# Fitting a minibinder to the helices of an MgtE protein

The surface our binder covers is mostly helical, with greasy side chains set among serines, threonines and charged residues. It belongs to the magnesium transporter MgtE intracellular domain-containing protein of Candidatus Sneabacter namystus, and our sequence may be just one domain. Every structure and binding effect here is computed, with no experimental measurements.

The target: MVIGHICVAQGEKSASITSKHEVKLFTQLSDRRKQLNRYEEDIEKKKAFLQAVECNIAKKVEELHELQKCIKKYQDTVQIQEDKKMRSLAKVYEGMNPKRAAQIFNELDLSILVKLVSQMKEVKVAPILSFMELQKAKELSVSLTKKID

The starting binder, 94 residues long: SNILRAIPRLAFLIMVLKIILKKMDDDDEDEKKQIKKTIKLLKKALKKLEKVEKDDDDDDDDDDDDDDDDELKKEAFKIIAKAFKLYSKAMKKQ

A model of the two together, with the target as the first chain:
Amino acid sequence: MVIGHICVAQGEKSASITSKHEVKLFTQLSDRRKQLNRYEEDIEKKKAFLQAVECNIAKKVEELHELQKCIKKYQDTVQIQEDKKMRSLAKVYEGMNPKRAAQIFNELDLSILVKLVSQMKEVKVAPILSFMELQKAKELSVSLTKKID
Amino acid sequence: SNILRAIPRLAFLIMVLKIILKKMDDDDEDEKKQIKKTIKLLKKALKKLEKVEKDDDDDDDDDDDDDDDDELKKEAFKIIAKAFKLYSKAMKKQ
């Protein structure tokens, strides 16, 4: 019985030609899909990188804020200690004869004098000012206008 | 920078200017006029700041005074700036 052998050969040629076109289209679509997948991967990598940069910047900004707070606290502490030292000196002049204190005040640098007078009691400063040189007292008053804020 | 720190500093400056005025010769009449004007402006500003401070101590009526207090504060510092300009200008002429 040999009849069934011949029919199979004809069907295989027709299927083979159609299969070549389908394989070519599949290959083209598969290549395009792979290219799109690579683009998606590249985008996700760039997105992850930008997110890491944003996180690092946010951390550095927070570190700068904390450092600014530390500097401010230190500056306030130093200012308090300088004021205490200046007040101690002010007490010495408050106990001094006003004429004698005025002679010293006439010779002091204006920047030191302003700080010193700012730490003194008003009732103790007034007699000292009365004995001071007029020009020095005027210079002190101008400097005091610059300190009022 | 606080309104409470400005009040004692203004009072002190007014006292200093009054002492300077007493020490000046009669020949310096123009300068004396400028110092008197400066004192007048500073006293006006001081009264406005003291009014604001007194209102802050009263907790009973908080509805309607905050805008008025801010305006008084602004007016007071404008007057202070004007007084300082006049005084600094007068002292530069010597």
């Amino acid at each position: 019985m040999v009849i069934g052998h011949i029919c199979v050969a004809q069907g295989e040629k027709s299927a083979s030609i159609t299969s070549k076109h389908e394989v070519k289209l599949f290959t083209q679509l598969s290549d395009r899909r792979k290219q799109l997948n690579r683009y998606e991967e590249d985008i996700e990598k760039k997105k992850a990188f930008l997110q890491a940069v944003e996180c690092n910047i946010a951390k550095k900004v927070e570190e700068l804020h904390e450092l600014q707070k530390c500097i401010k606290k230190y500056q306030d502490t130093v200012q308090i200690q300088e004021d205490k030292k200046m007040r101690s000196l002010a007490k010495v002049y408050e106990g001094m004869n006003p004429k004698r204190a005025a002679q010293i005040f006439n010779e002091l640098d204006l920047s030191i004098l302003v700080k010193l007078v700012s730490q003194m009691k008003e009732v103790k400063v007034a007699p000292i000012l009365s004995f001071m040189e007029l020009q020095k007292a005027k210079e002190l008053s101008v400097s005091l206008t610059k300190k009022i804020d | 920078s606080n309104i409470l720190r400005a009040i004692p500093r203004l009072a002190f400056l007014i006292m200093v200017l009054k002492i300077i005025l007493k020490k000046m010769d009669d020949d310096d009449e123009d300068e004396k006029k400028q110092i008197k004007k400066t004192i007048k402006l500073l006293k006006k500003a001081l009264k406005k700041l003291e009014k604001v401070e007194k209102d802050d101590d009263d907790d009973d009526d908080d509805d309607d005074d905050d805008d008025d207090d801010d305006e008084l504060k602004k007016e007071a510092f404008k007057i202070i700036a004007k007084a300082f300009k006049l005084y600094s200008k007068a002292m530069k002429k010597q």

The binder's first and third helices face the target between V117 and D149, so residues numbered above 100 are always the target's. Each round mutates the best design so far, which we call the reference.

## Round 1

We begin in helix 1 with A11→P/F12→L/I19→N. A11 grazes target E122, F12 rests on V117, V125 and L144, and I19 covers A126 and L129.

Predicted engagement with the target fades sharply, and no reliable pose emerges. Proline strains helices, leucine is smaller than phenylalanine, and asparagine is polar, so any of them could contribute.

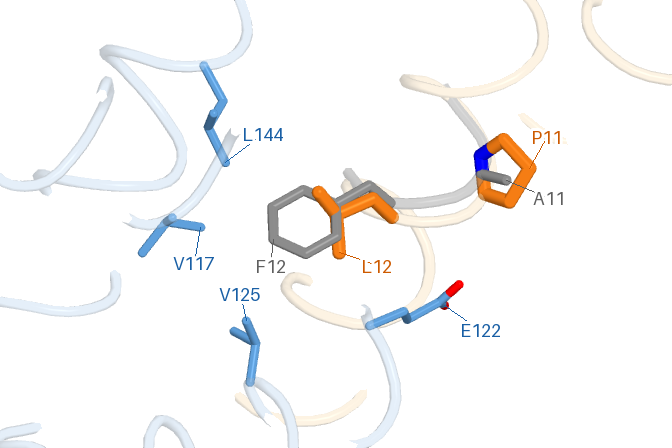
F12→L and A11→P laid onto the earlier pose near V117, E122, V125 and L144, with old side chains gray, new ones orange and target residues blue. Throughout, dashed lines are the polar contacts of just the one model drawn; a bond that most other predictions lack is treated as absent in the text.

## Round 2

Next comes I19→N/I20→V. These neighboring isoleucines cover target A126 and L129, and A137 and K138, respectively.

Against the reference, this is a far weaker predicted binder, with no dependable placement. Valine merely trims a carbon, whereas asparagine brings an amide to a greasy patch, making it the likelier culprit.

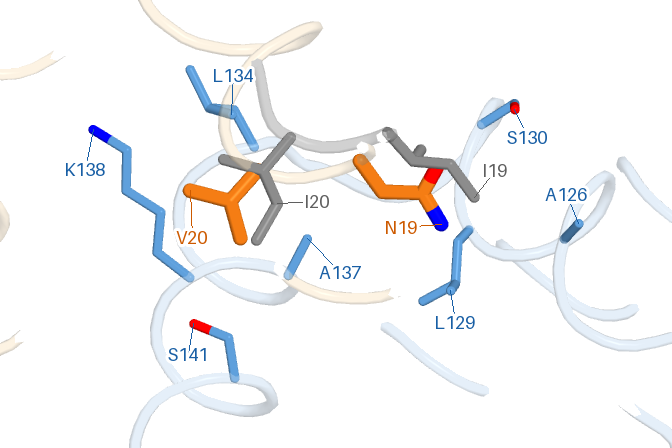
I19→N and I20→V on the earlier pose, near target A126, L129, A137 and K138.

## Round 3

In S1→K/L13→V/Q94→S, the two terminal residues only brush target D149 and Q135, while L13 lies against S141, L144, T145 and I148.

Computed binding is judged much worse, and the pose is uncertain. Shortening the central leucine may leave a gap, though the terminal mutations cannot be excluded.

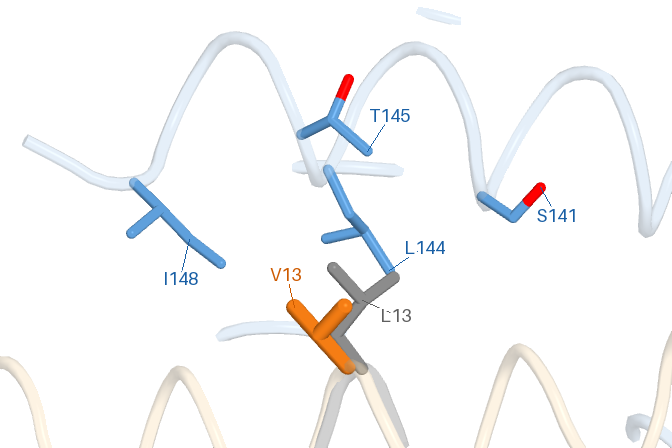
L13→V on the earlier pose, beside target S141, L144, T145 and I148.

## Round 4

Now take A6→Q/L17→I/S88→R. L17 skims target S141; A6 and helix 3's S88 make no lasting contact.

Predicted binding proves superior, and this becomes the reference. R88 hydrogen-bonds to target T145 and forms a salt bridge with D149, Q6 brushes I148, and I17 loses touch. Elsewhere V16 gains L144, while F12 loses L144, L13 loses S141, and R9 drops its hydrogen bond to K147's backbone. Arginine's reach and charge plausibly help, but all three mutations share the result.

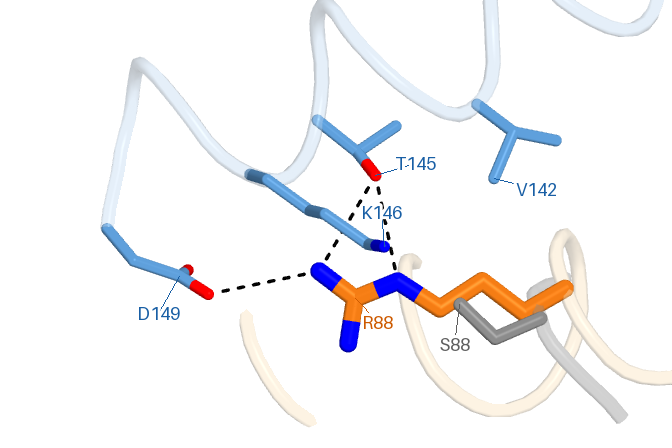
S88→R with target V142, T145, K146 and D149.

## Round 5

Consider I20→M/Y87→N. I20 sits on target A137 and K138, while Y87 hydrogen-bonds to S141 and leans on S141 and V142.

Given these mutations, the binder will likely bind far worse, and it finds no convincing pose. Asparagine may be too short to replace tyrosine, and flexible methionine may fit less snugly.

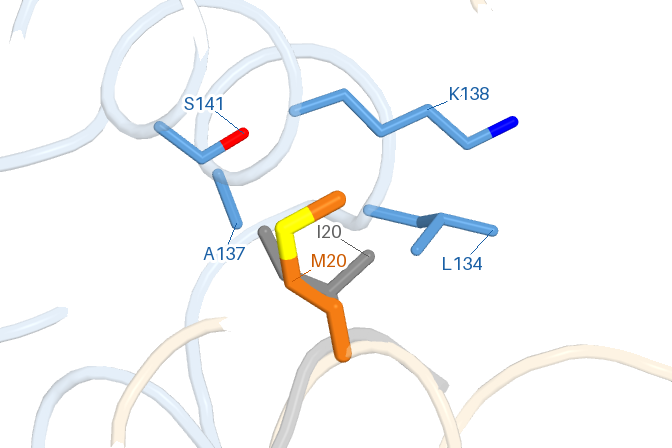
I20→M on the earlier pose, near target L134, A137, K138 and S141.

## Round 6

F84→Y/Y87→F moves a hydroxyl between two rings in helix 3. F84 contacts target T145 and I148, and Y87 supplies the hydrogen bond to S141.

Engagement likely fades steeply. Y84 keeps its partners and F87 touches S141, V142 and T145, but the hydrogen bond is gone. R9 and L13 also lose I148, and M24 loses L134. Tyrosine's hydroxyl may matter at 87, be unwelcome at 84, or both.

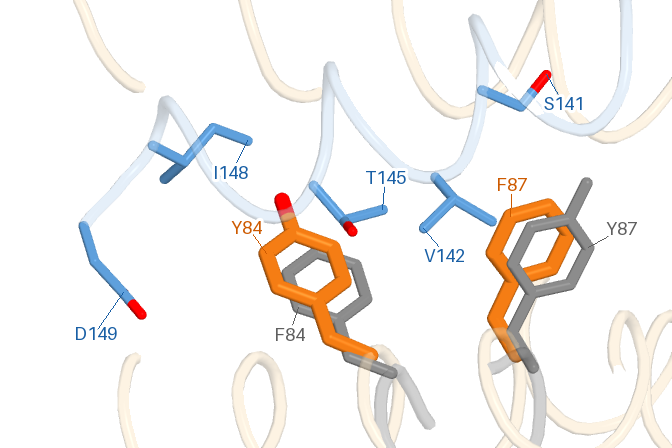
F84→Y and Y87→F with target S141, V142, T145 and I148.

## Round 7

With M24→A/R88→I, we change a loop methionine lying on target L134 and K138, and the arginine that reaches T145 and D149.

The model makes this a much weaker binder than the reference, with no trustworthy pose. Alanine offers little surface and isoleucine lacks arginine's polar tip, so both ends of the interface may suffer.

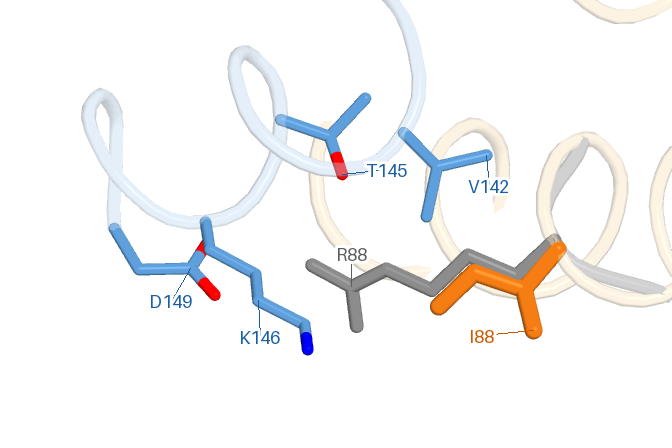
R88→I on the earlier pose, near target T145 and D149.

## Round 8

Next is F12→Y/L13→R/Y87→S. F12 currently meets target V117, E122 and V125, L13 meets T145 and I148, and Y87 holds S141 and V142.

Predicted binding is judged far worse, without a settled pose. Adding polarity to a greasy face and removing the ring at 87 are both plausible causes.

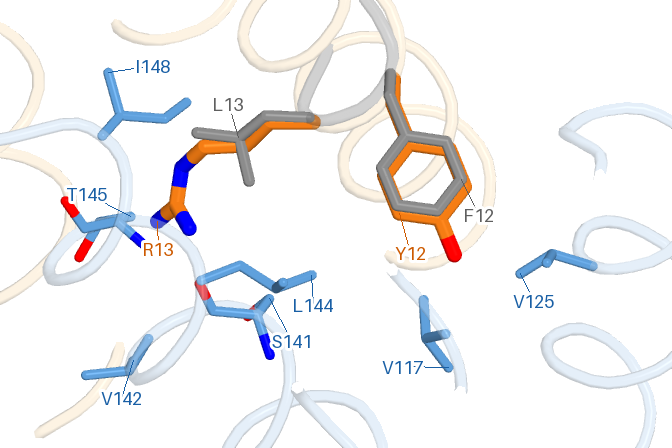
F12→Y and L13→R on the earlier pose, near target V117, V125, T145 and I148.

## Round 9

I20→V/F84→I shrinks two hydrophobic residues, the first on target A137 and K138, the second on T145 and I148.

Modelled binding comes out superior, so both mutations join the reference. Each smaller residue keeps its partners. F12 regains L144, while R9 slips from I148 and K23 from S130. Compact side chains may let the helices settle better, although the contacts don't say which mutation helps. Valine's acceptance here also points toward asparagine as the trouble in round 2.

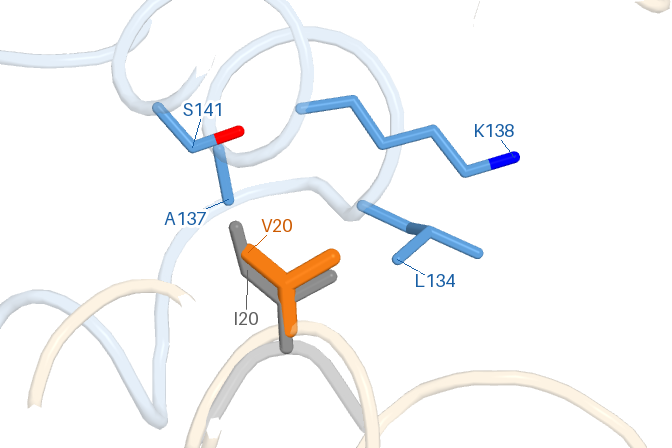
I20→V with target L134, A137, K138 and S141.

## Round 10

In R9→L/E71→K/F77→S, R9 only grazes target K147 and I148, and the two helix 3 residues have no persistent target contact.

So mutated, the binder is expected to bind far worse, and its placement is unreliable. The contacts don't explain this; perhaps the binder's own fold is disturbed.

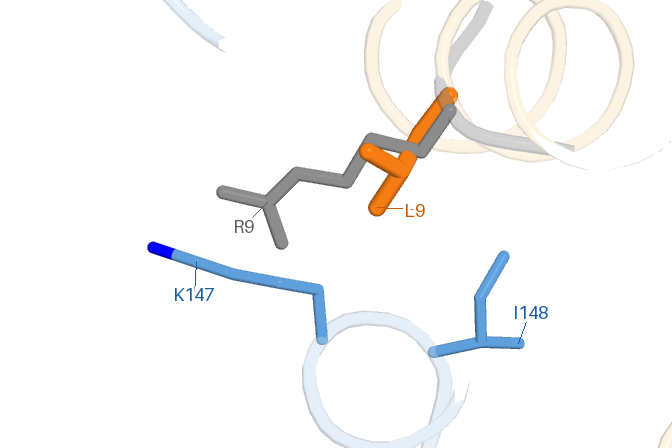
R9→L on the earlier pose, beside target K147 and I148.

## Round 11

We return to A11→P/I19→N. A11 now has no regular contact, and I19 still covers target A126 and L129.

Predicted engagement fades, though the pose survives. N19 keeps L129 but loses A126, P11 brushes E122, and M15 gains V125. Poorer hydrophobic cover is a likely cost, possibly alongside helix strain from proline.

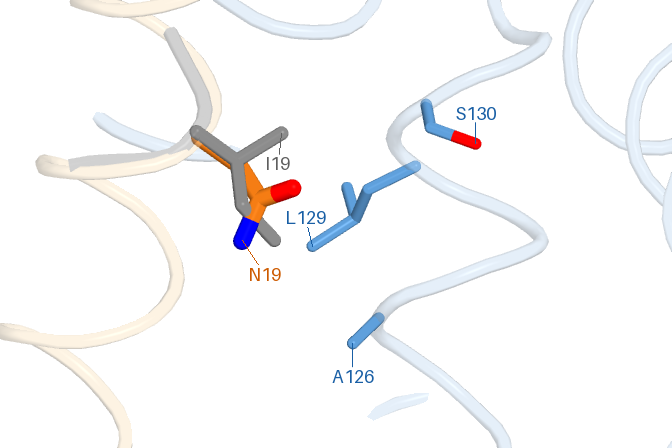
I19→N with target A126, L129 and S130.

## Round 12

F12→L/I19→N alters the ring spanning target V117, E122, V125 and L144, along with the isoleucine on A126 and L129.

This is a far weaker computed binder than the reference, with no credible pose. Since N19 kept a pose beside F12 last round, thinning both hydrophobic contacts together may be too much.

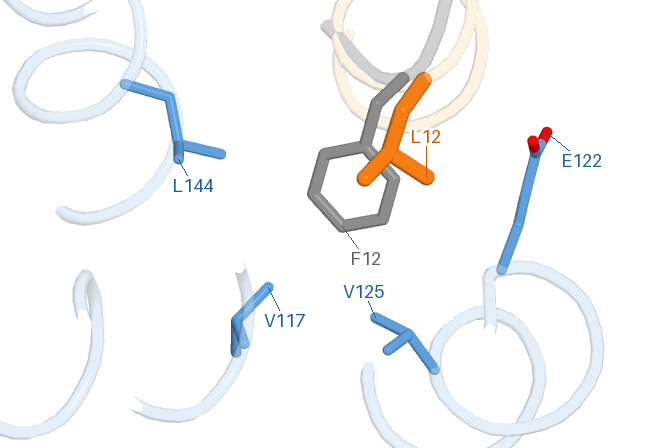
F12→L on the earlier pose, near target V117, E122, V125 and L144.

## Round 13

F12→L/D56→M pairs that same ring mutation with one in helix 2, where D56 makes no lasting target contact.

Predicted binding is judged about equivalent, and the reference stays. L12 holds target V117 and L144 but gives up E122 and V125; M56 stays off the interface. Leucine apparently suffices when I19 is intact.

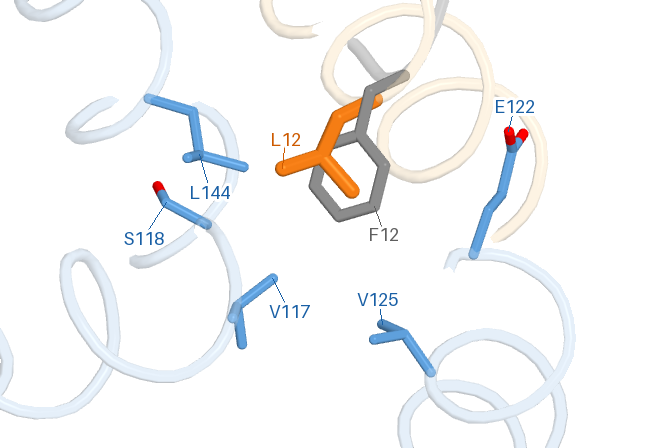
F12→L with target V117, E122, V125 and L144.

## Round 14

Now try R9→L/I19→N/Q94→S. R9 skims target K147 and I148, I19 lies on A126 and L129, and Q94 has no steady partner.

Modelled binding is markedly inferior, and no firm pose appears. Every variant carrying N19 has fallen behind, which suggests this patch needs a hydrophobe, though L9 may contribute too.

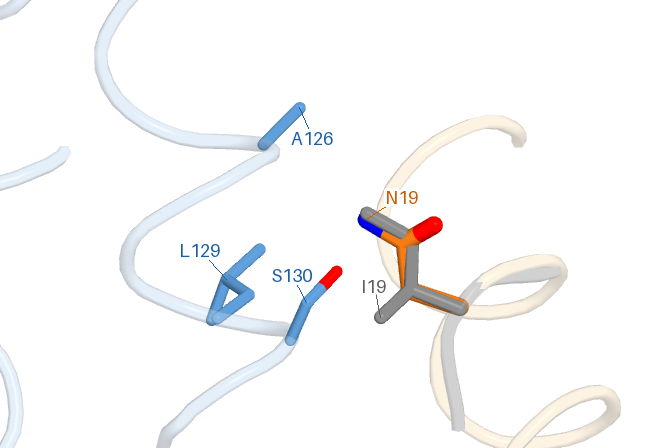
I19→N on the earlier pose, near target A126, L129 and S130.

## Round 15

D58→P/Q94→S changes a helix 2 residue and the C-terminus, neither in regular contact with the target.

With this pair, the binder will likely bind about as before, so the reference stands. P58 remains clear of the target, and S94 hydrogen-bonds to K138. An exposed bond at a mobile chain end may be worth little.

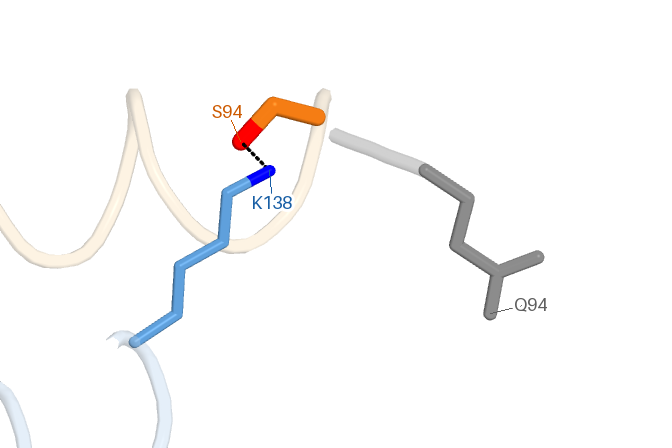
Q94→S with target K138.

## Round 16

In L10→A/F12→M/I84→F, L10 brushes target I148, F12 spans V117, E122, V125 and L144, and I84 rests on T145 and I148.

Engagement likely fades substantially. A10 loses contact, M12 keeps only E122 and V125, and F84 retains its partners. R9 gains K147 and R88 gains V142 and K146, while M24 loses L134. Methionine gives up just the contacts leucine kept, hinting that V117 and L144 matter more, but the other two mutations may share the blame.

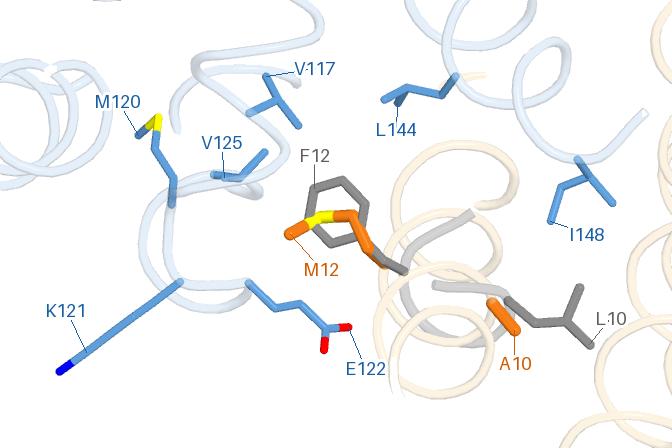
F12→M and L10→A with target V117, E122, V125, L144 and I148.

## What this target wants

The best design comes from round 9. It carries A6→Q/L17→I/I20→V/F84→I/S88→R, has a confidently modelled interface, and is predicted to bind better than the start.

Its sequence: SNILRQIPRLAFLIMVIKIVLKKMDDDDEDEKKQIKKTIKLLKKALKKLEKVEKDDDDDDDDDDDDDDDDELKKEAFKIIAKAIKLYRKAMKKQ

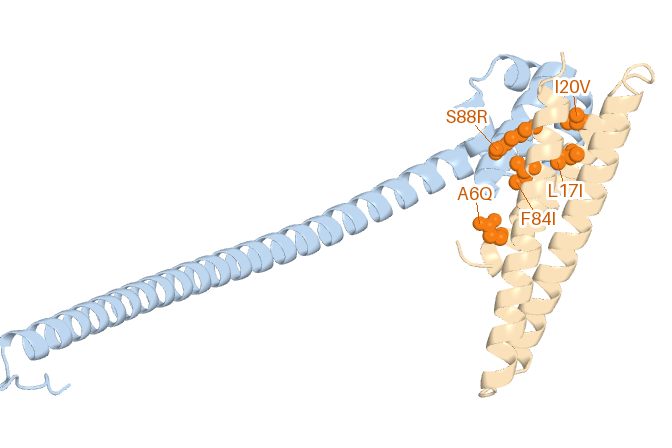
The final complex, with the target pale blue, the binder pale orange and side chains that differ from the start as orange spheres.

The predictions favor a hydrophobic stripe along binder helix 1: phenylalanine or leucine at 12 reaching target V117 and L144, leucine at 13 against L144, T145 and I148, isoleucine at 19 over A126 and L129, and compact valine at 20. M15, V16 and the loop's M24 extend that stripe, and K23 hydrogen-bonds to the backbone of target S130 and M132, though of these four only M24 was varied.

On helix 3, they favor isoleucine at 84, tyrosine at 87 bonding to target S141, and arginine at 88 bonding to T145, with the unvaried M91 covering K138 and V142. The D149 salt bridge does not persist in the final model.

The predictions argue against polar residues in the stripe, especially at 19, and against shortening L13 or M24 or replacing Y87. Because mutations always came in groups, each of these preferences remains an inference.